The starting design is a 64-residue minibinder that lays two helices against a largely helical surface of its target, an ArpU family phage transcriptional regulator from Lactobacillaceae. All structures and outcomes described here are computed, and none has been confirmed by experiment.

Target sequence: MELDLKKAQEFQLQFDRMEVDTIETAAKVRNFFKQDYPKLIRWAGVNGGYIKSPVMSDEPRSPSFGNRAEEKMDKRIYAQQTLASVGKAINVISDESRRILIGVYADNKDAWSMCEVLGCERSRYQQKKRKAENEFADAFETCCLWWKDLHVYK

Starting design: SELIRIRSKYVRGLKLALKRAIDVFDNADDSDSFDEKMEMALSVFKATAAIATKNYIESLRKLQ

The two are predicted to dock like this:
Amino acid sequence: MELDLKKAQEFQLQFDRMEVDTIETAAKVRNFFKQDYPKLIRWAGVNGGYIKSPVMSDEPRSPSFGNRAEEKMDKRIYAQQTLASVGKAINVISDESRRILIGVYADNKDAWSMCEVLGCERSRYQQKKRKAENEFADAFETCCLWWKDLHVYK
Amino acid sequence: SELIRIRSKYVRGLKLALKRAIDVFDNADDSDSFDEKMEMALSVFKATAAIATKNYIESLRKLQ
Repeated sequence: MELDLKKAQEFQLQFDRMEVDTIETAAKVRNFFKQDYPKLIRWAGVNGGYIKSPVMSDEPRSPSFGNRAEEKMDKRIYAQQTLASVGKAINVISDESRRILIGVYADNKDAWSMCEVLGCERSRYQQKKRKAENEFADAFETCCLWWKDLHVYK
Repeated sequence: SELIRIRSKYVRGLKLALKRAIDVFDNADDSDSFDEKMEMALSVFKATAAIATKNYIESLRKLQ
């Protein structure tokens, strides 16, 4: 039996109405890199660098046992897989966007330094940074299916 | 970047389809059997996922 035509139209309309708020999406991406990313680094047992290095990731086999030692192992593997997805997302966005995100979130460069590197004025830089953060949200959604959506909708 | 956005939107559509299927299962009448609930949920998922897939393919064609 096919889905009720009215319900199919409602699904299509809901899908069409999901317009991204690019300013708020960029803010959510910034929050991810400031709040969640350091926690993932700590859980994975690595010191930074996932967004700098190309990661040749094999999907590791998940350990799946339910005691506390295995729970800590599961957290570590989960964090490692999530960080690998961050690396994949950084590698598929545009070259300029990748330079911006690495400069800001891996190298901790301030806006003045980034403007100098990119050869652009501050307002132009802020536009490019917002674009980069939105590109990351798009790429991360395809690279990491288990993380909460980084997009904000109007 | 356009291709990345189109793929992102497809993933989003599939997540929405799954959420609808889960809602159908969770909100089904308590008198429905487990198998009846599952069949309803799978039917909804297949239909809504097909819509998301059609939208994705149409978006790819517009890039050409």

On the binder's first helix, I4 rests against target V92, D138 and A139, while binder S8, R12 and K15 converge on target E141. Binder L16, A17 and R20, with T48 and I51 from the second helix, surround target F11. Binder K9 and N55 flank target F15. Each variant is made from the working design, the best so far, and compared with it.

## R12H/K15Y

R12H/K15Y is predicted to bind far more loosely than the starting design. Binder R12 and K15 both form salt bridges with target E141, and R12 also hydrogen-bonds to target H151 and Y153. The variant cannot be placed reliably, plausibly because both positive charges are gone.

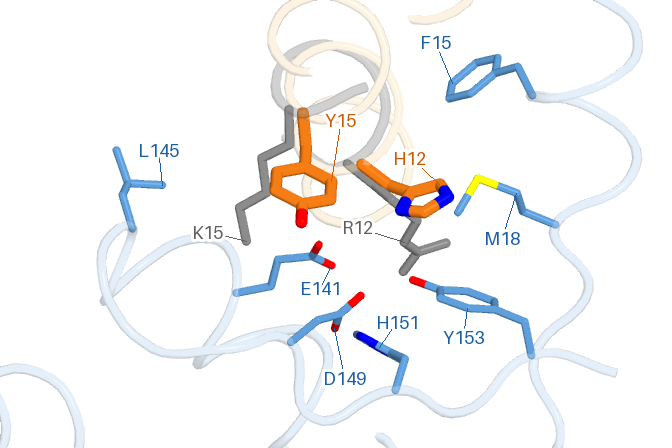
R12H/K15Y laid onto the earlier pose, with old side chains gray, new ones orange, and target residues including E141, H151 and Y153 blue. Here and below, any dashes link polar atoms that lie close in one sampled model; the text follows the consensus of the predictions, so the two can differ.

## K9V/R12L

After K9V/R12L, predicted binding deteriorates sharply, and no dependable pose emerges. Valine shortens the side chain lying against target F15, while leucine cannot reproduce the salt bridge or hydrogen bonds of binder R12. Either change could contribute.

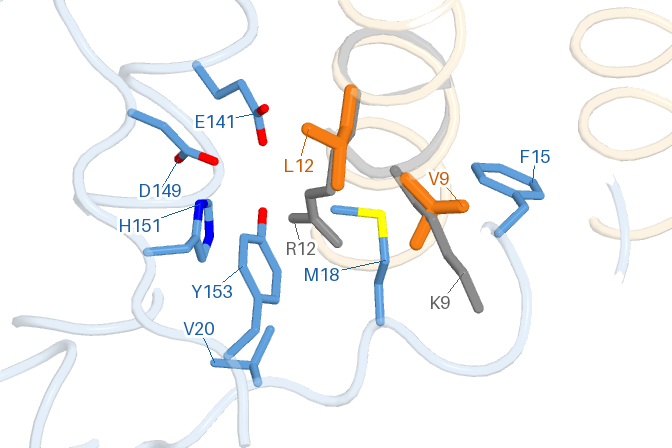
K9V/R12L laid onto the earlier pose, near target F15, M18 and E141.

## K9R/I51F

Variant K9R/I51F is modelled as an improved binder and becomes the working design. Binder R9 keeps the contact with target F15 and adds a salt bridge to target D16. Binder F51 stays on target F11, exchanging target A8 for Q12 and F15. Neither change can be credited alone.

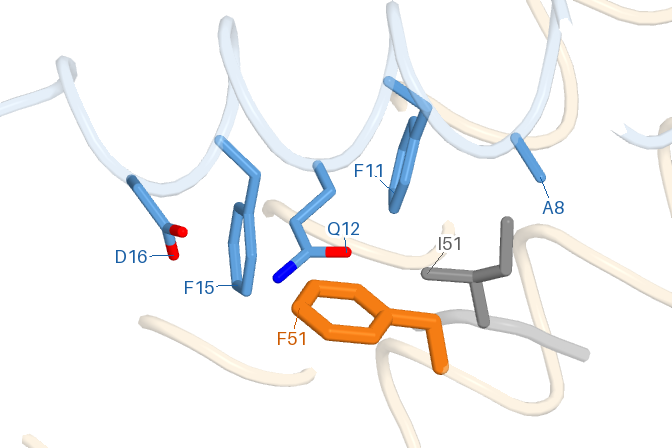
I51F among target A8, F11, Q12 and F15.

## S1A/R12Q

S1A/R12Q counts as a large loss in expected binding and leaves the pose uncertain. Binder S1 only grazes target E135, so suspicion falls on position 12. Glutamine can donate hydrogen bonds, but it lacks the reach and charge with which arginine engages target E141.

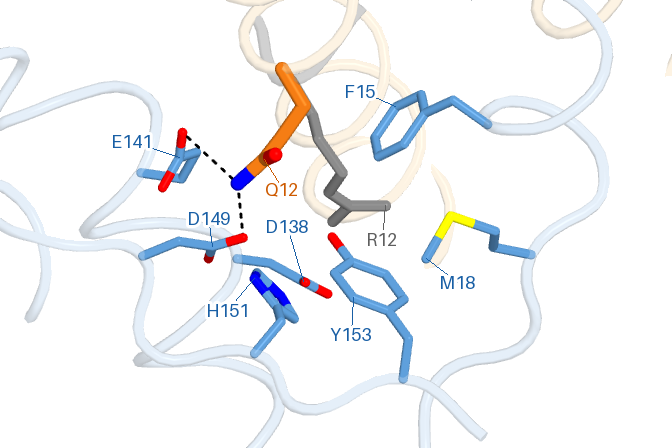
R12Q beside target M18, E141 and Y153.

## T48Y

T48Y is predicted to loosen binding. Tyrosine retains the threonine's contact with target F11 and reaches target L3, but binder S43 loses its hydrogen bond to target D4. The larger ring may disturb the seating of the second helix.

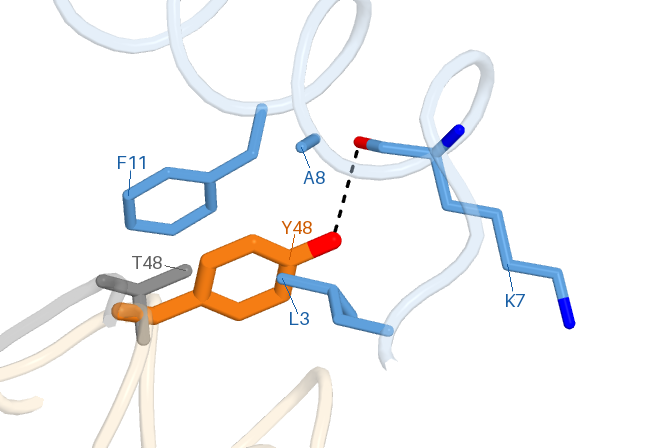
T48Y near target L3 and F11.

## R20I

With R20I, computed binding improves greatly, and the change is carried forward. Arginine makes a salt bridge with target E10 and hydrogen bonds to that residue's backbone and to target Q14. Isoleucine gives these up and sits against target K7 and F11. Nearby, binder A52 gains contact with target F11 as binder A17 loses it. A nonpolar side chain apparently suits this aromatic ring and the lysine's hydrocarbon stem, whereas polar bonds must compete with water.

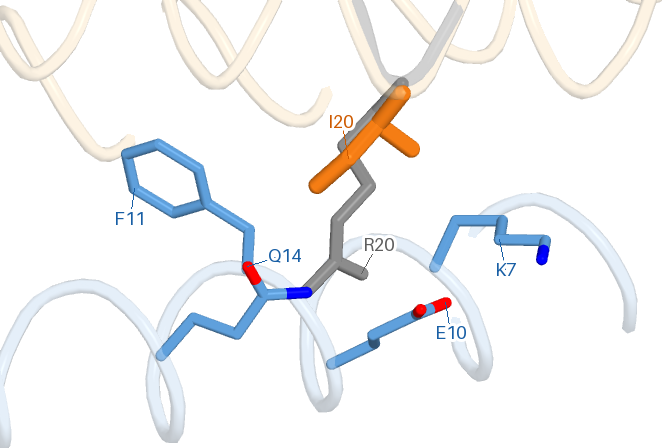
R20I with target K7, E10, F11 and Q14.

## A52W

Variant A52W behaves in the prediction as a severely compromised binder. Alanine touches target F11, whereas tryptophan lies against target F15. The pose shifts, and binder S1, R5 and V24 lose their respective contacts with target E135, D138 and K7. The indole seems too large to fit without displacing the binder.

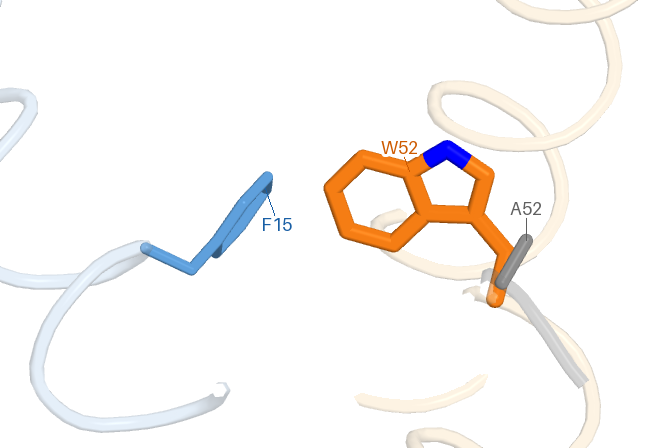
A52W beside target F15, with the old binder laid onto the new pose.

## N55S

N55S is neutral for predicted binding and is not retained. Serine largely withdraws from target F15, which binder F51 now contacts, and binder K15 loses its salt bridge with target E141. Neither the asparagine nor that bridge appears essential here.

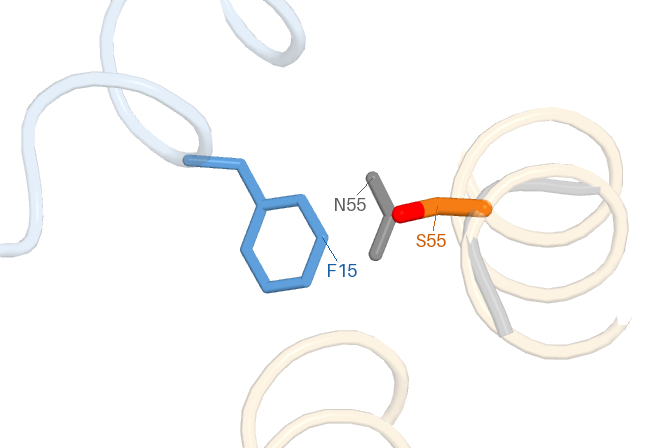
N55S next to target F15.

## R7H/V44Q

R7H/V44Q is expected to bind much more weakly than the working design. Binder position 7 merely brushes target T142 in either form. Binder V44, however, nestles against target L3 and K7, and glutamine gives up most of this contact. Binder I20 also parts from target F11, and binder V24 from target K7. Added polarity in a nonpolar patch is the likelier cause, although it is not isolated.

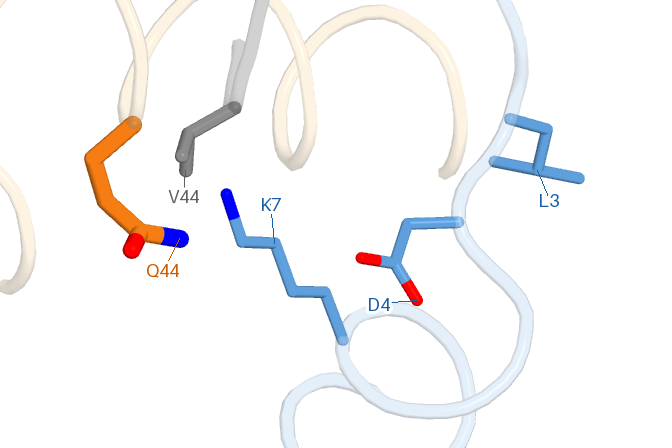
V44Q near target L3, D4 and K7.

## L16W

Following L16W, modelled binding falls steeply. Tryptophan keeps the leucine's contacts with target F11, Q14 and F15 and adds target M18, but binder R12 loses a hydrogen bond to target H151. Since that arginine also rests on M18, the ring may crowd it.

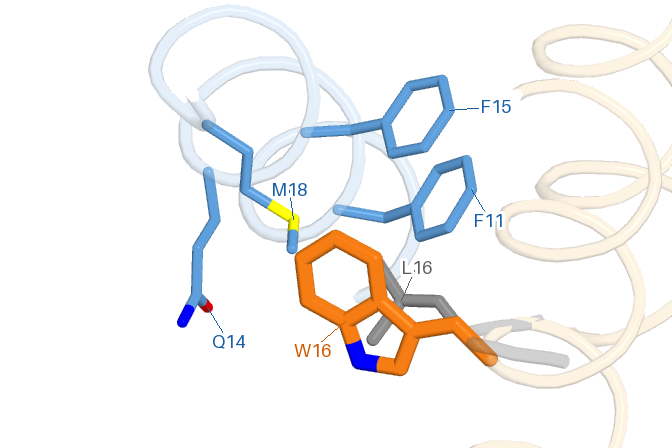
L16W among target F11, Q14, F15 and M18.

## S1R

Variant S1R is computed to be a weaker binder. Serine now lies against target E135, but arginine finds no lasting partner despite its complementary charge. Binder R5 and N55 lose contact with target D138 and F15, respectively, which may outweigh a new salt bridge between binder R12 and target D138.

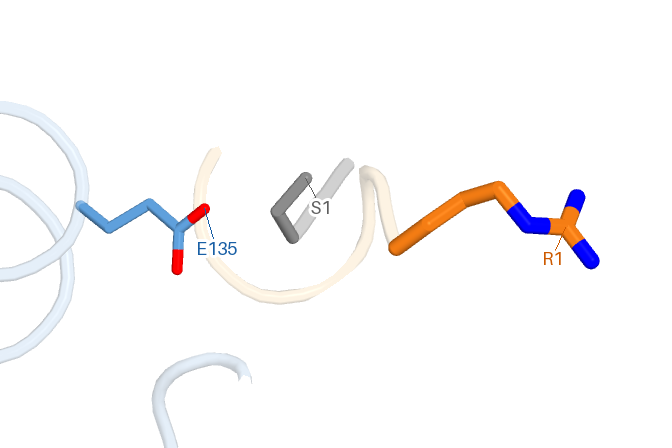
S1R near target E135.

## S8N/A52M

S8N/A52M amounts to a major setback for predicted binding, with no trustworthy pose. Binder S8 fits against target D138 and hydrogen-bonds to target E141, while binder A52 touches target F11. Both replacements are larger, so crowding at either site is plausible.

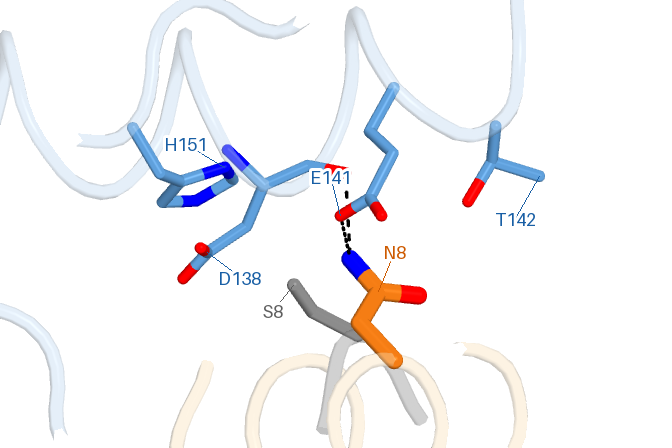
S8N beside target D138, E141 and T142.

## V11R/S43Y

V11R/S43Y is predicted to hold the target far less tightly, and its placement is unresolved. Arginine puts a long, charged chain where valine meets target E141 and T142. Tyrosine probably carries its hydroxyl too far out to preserve the serine's hydrogen bond with target D4. Their effects cannot be separated.

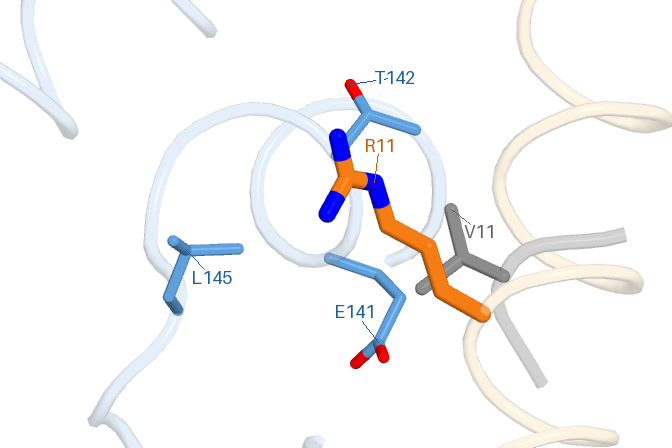
V11R near target E141, T142 and L145.

## A17Y

After A17Y, expected binding declines drastically. Alanine makes only marginal contact with target F11, and the variant yields no reliable structure to explain the loss. There may simply be no room for a ring.

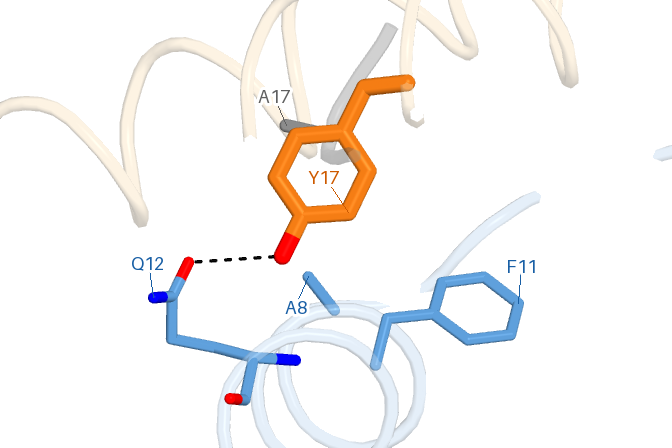
A17Y beside target A8, F11 and Q12.

## I4L/R7M

Variant I4L/R7M is modelled as equivalent to the working design, which stays unchanged. Leucine keeps contact with target D138 and A139 but loses V92, and methionine skims target T142 just as arginine does. This end of the helix appears to tolerate some variation.

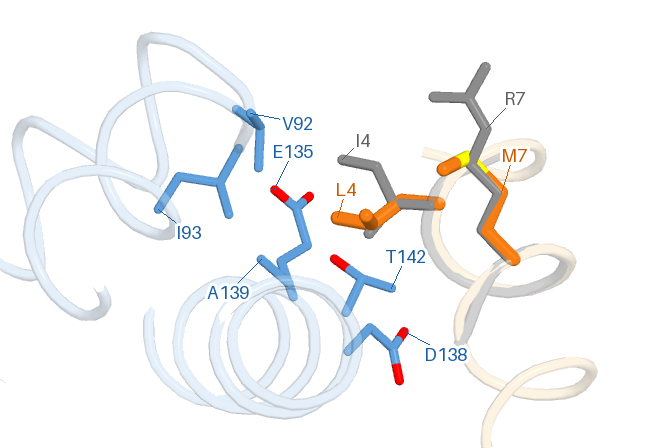
I4L/R7M with target V92, D138, A139 and T142.

## F51I

F51I registers as a gain in predicted binding and is kept, restoring the starting residue. Both side chains touch target A8 and F11, so the benefit may be indirect: binder A17 regains target F11 and binder R12 adds a salt bridge to target D138, although binder A52 and N55 lose contacts. The earlier gain from K9R/I51F may therefore have come from K9R, though position 20 has changed in the meantime.

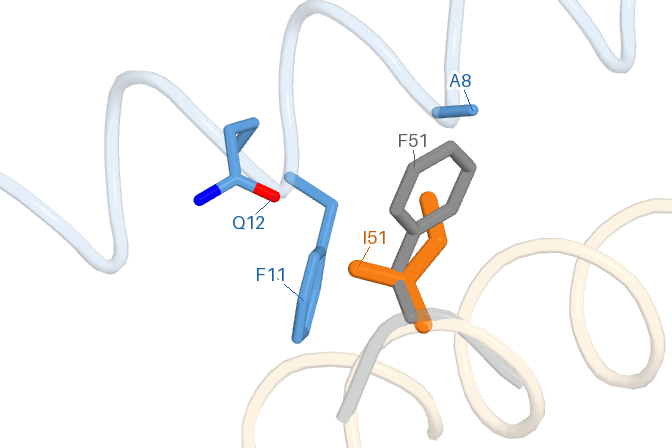
F51I among target A8, F11 and Q12.

## R7E/L16F

R7E/L16F is computed to bind far more loosely. Phenylalanine meets target F11, Q14 and F15 as leucine does, but binder A17 loses target F11. Glutamate remains peripheral, near target T142, while bringing negative charge toward an acidic surface. Excess bulk would agree with L16W, but repulsion could also contribute.

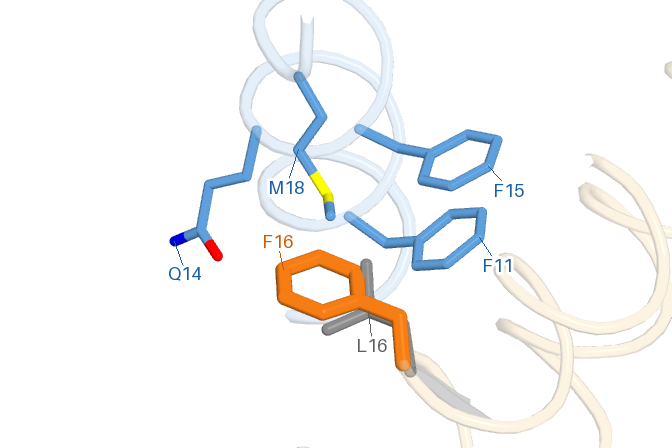
L16F with target F11, Q14 and F15.

## I20F/N55E

With I20F/N55E, predicted binding improves, and both changes enter the working design. Binder F20 keeps target K7 and F11 and extends to E10. Binder E55 settles against target F15, though close to the like charge of target D16. Broader nonpolar coverage at position 20 is a reasonable explanation, but neither change is tested alone.

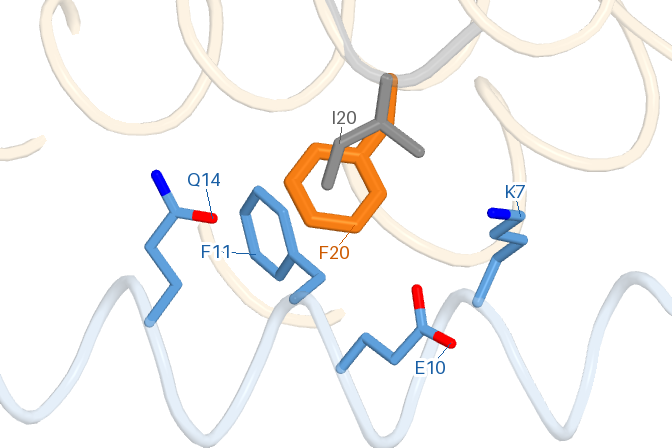
I20F beside target K7, E10 and F11.

## R9T/L16A

Variant R9T/L16A emerges from the prediction as a much poorer binder without a well-defined pose. Binder R9 lies along target F15 and hydrogen-bonds to its backbone, while binder L16 spans target F11, Q14 and F15. Shortening both probably uncovers much of this aromatic patch.

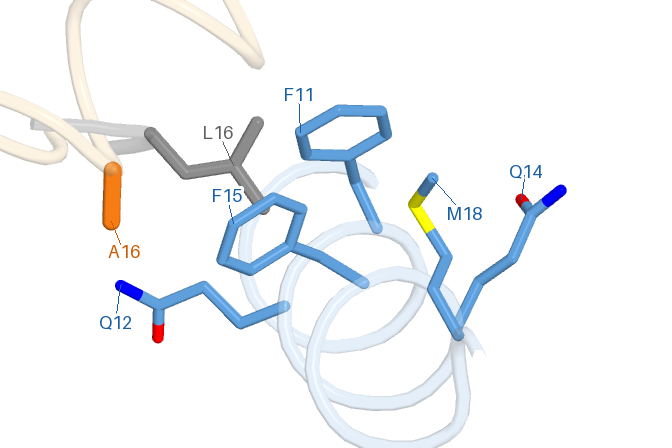
L16A near target F11, Q14 and F15.

## The final design and the target's preferences

The best design overall is K9R/R20F/N55E relative to the start. It is predicted to bind far better than the starting design, and its interface is modelled with confidence.

Final design: SELIRIRSRYVRGLKLALKFAIDVFDNADDSDSFDEKMEMALSVFKATAAIATKEYIESLRKLQ

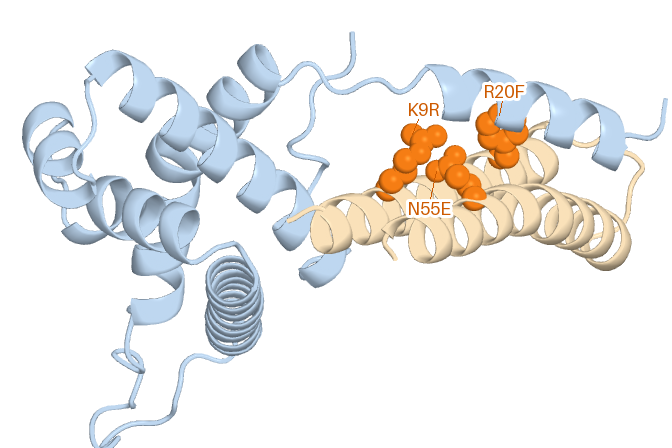
The final complex, with the target pale blue, the binder pale orange, and the side chains changed by K9R/R20F/N55E as orange spheres.

The predictions favor a binder that serves two chemically different patches. Around target E141, H151 and Y153, they favor arginine at binder position 12, supported by the small hydrogen-bonding S8 and compact V11. Every variant replacing one of these fares far worse, although each also carries a second change.

Around target K7, F11 and F15, they favor nonpolar binder side chains of fitting size: isoleucine or phenylalanine at 20, leucine at 16, valine at 44, isoleucine at 51 and alanine at 17 and 52. Exchanging arginine for isoleucine at 20 gives the clearest single gain. At the margins, binder R9 covers target F15 and binder S43 hydrogen-bonds to target D4, while binder positions 4, 7 and 55 allow some latitude.

The predictions argue against large aromatic residues at binder positions 16, 17, 48 and 52, even where they reach new target residues. They also disfavor arginine at position 1 and, less certainly, a polar residue at 44 or loss of the positive charge at 12.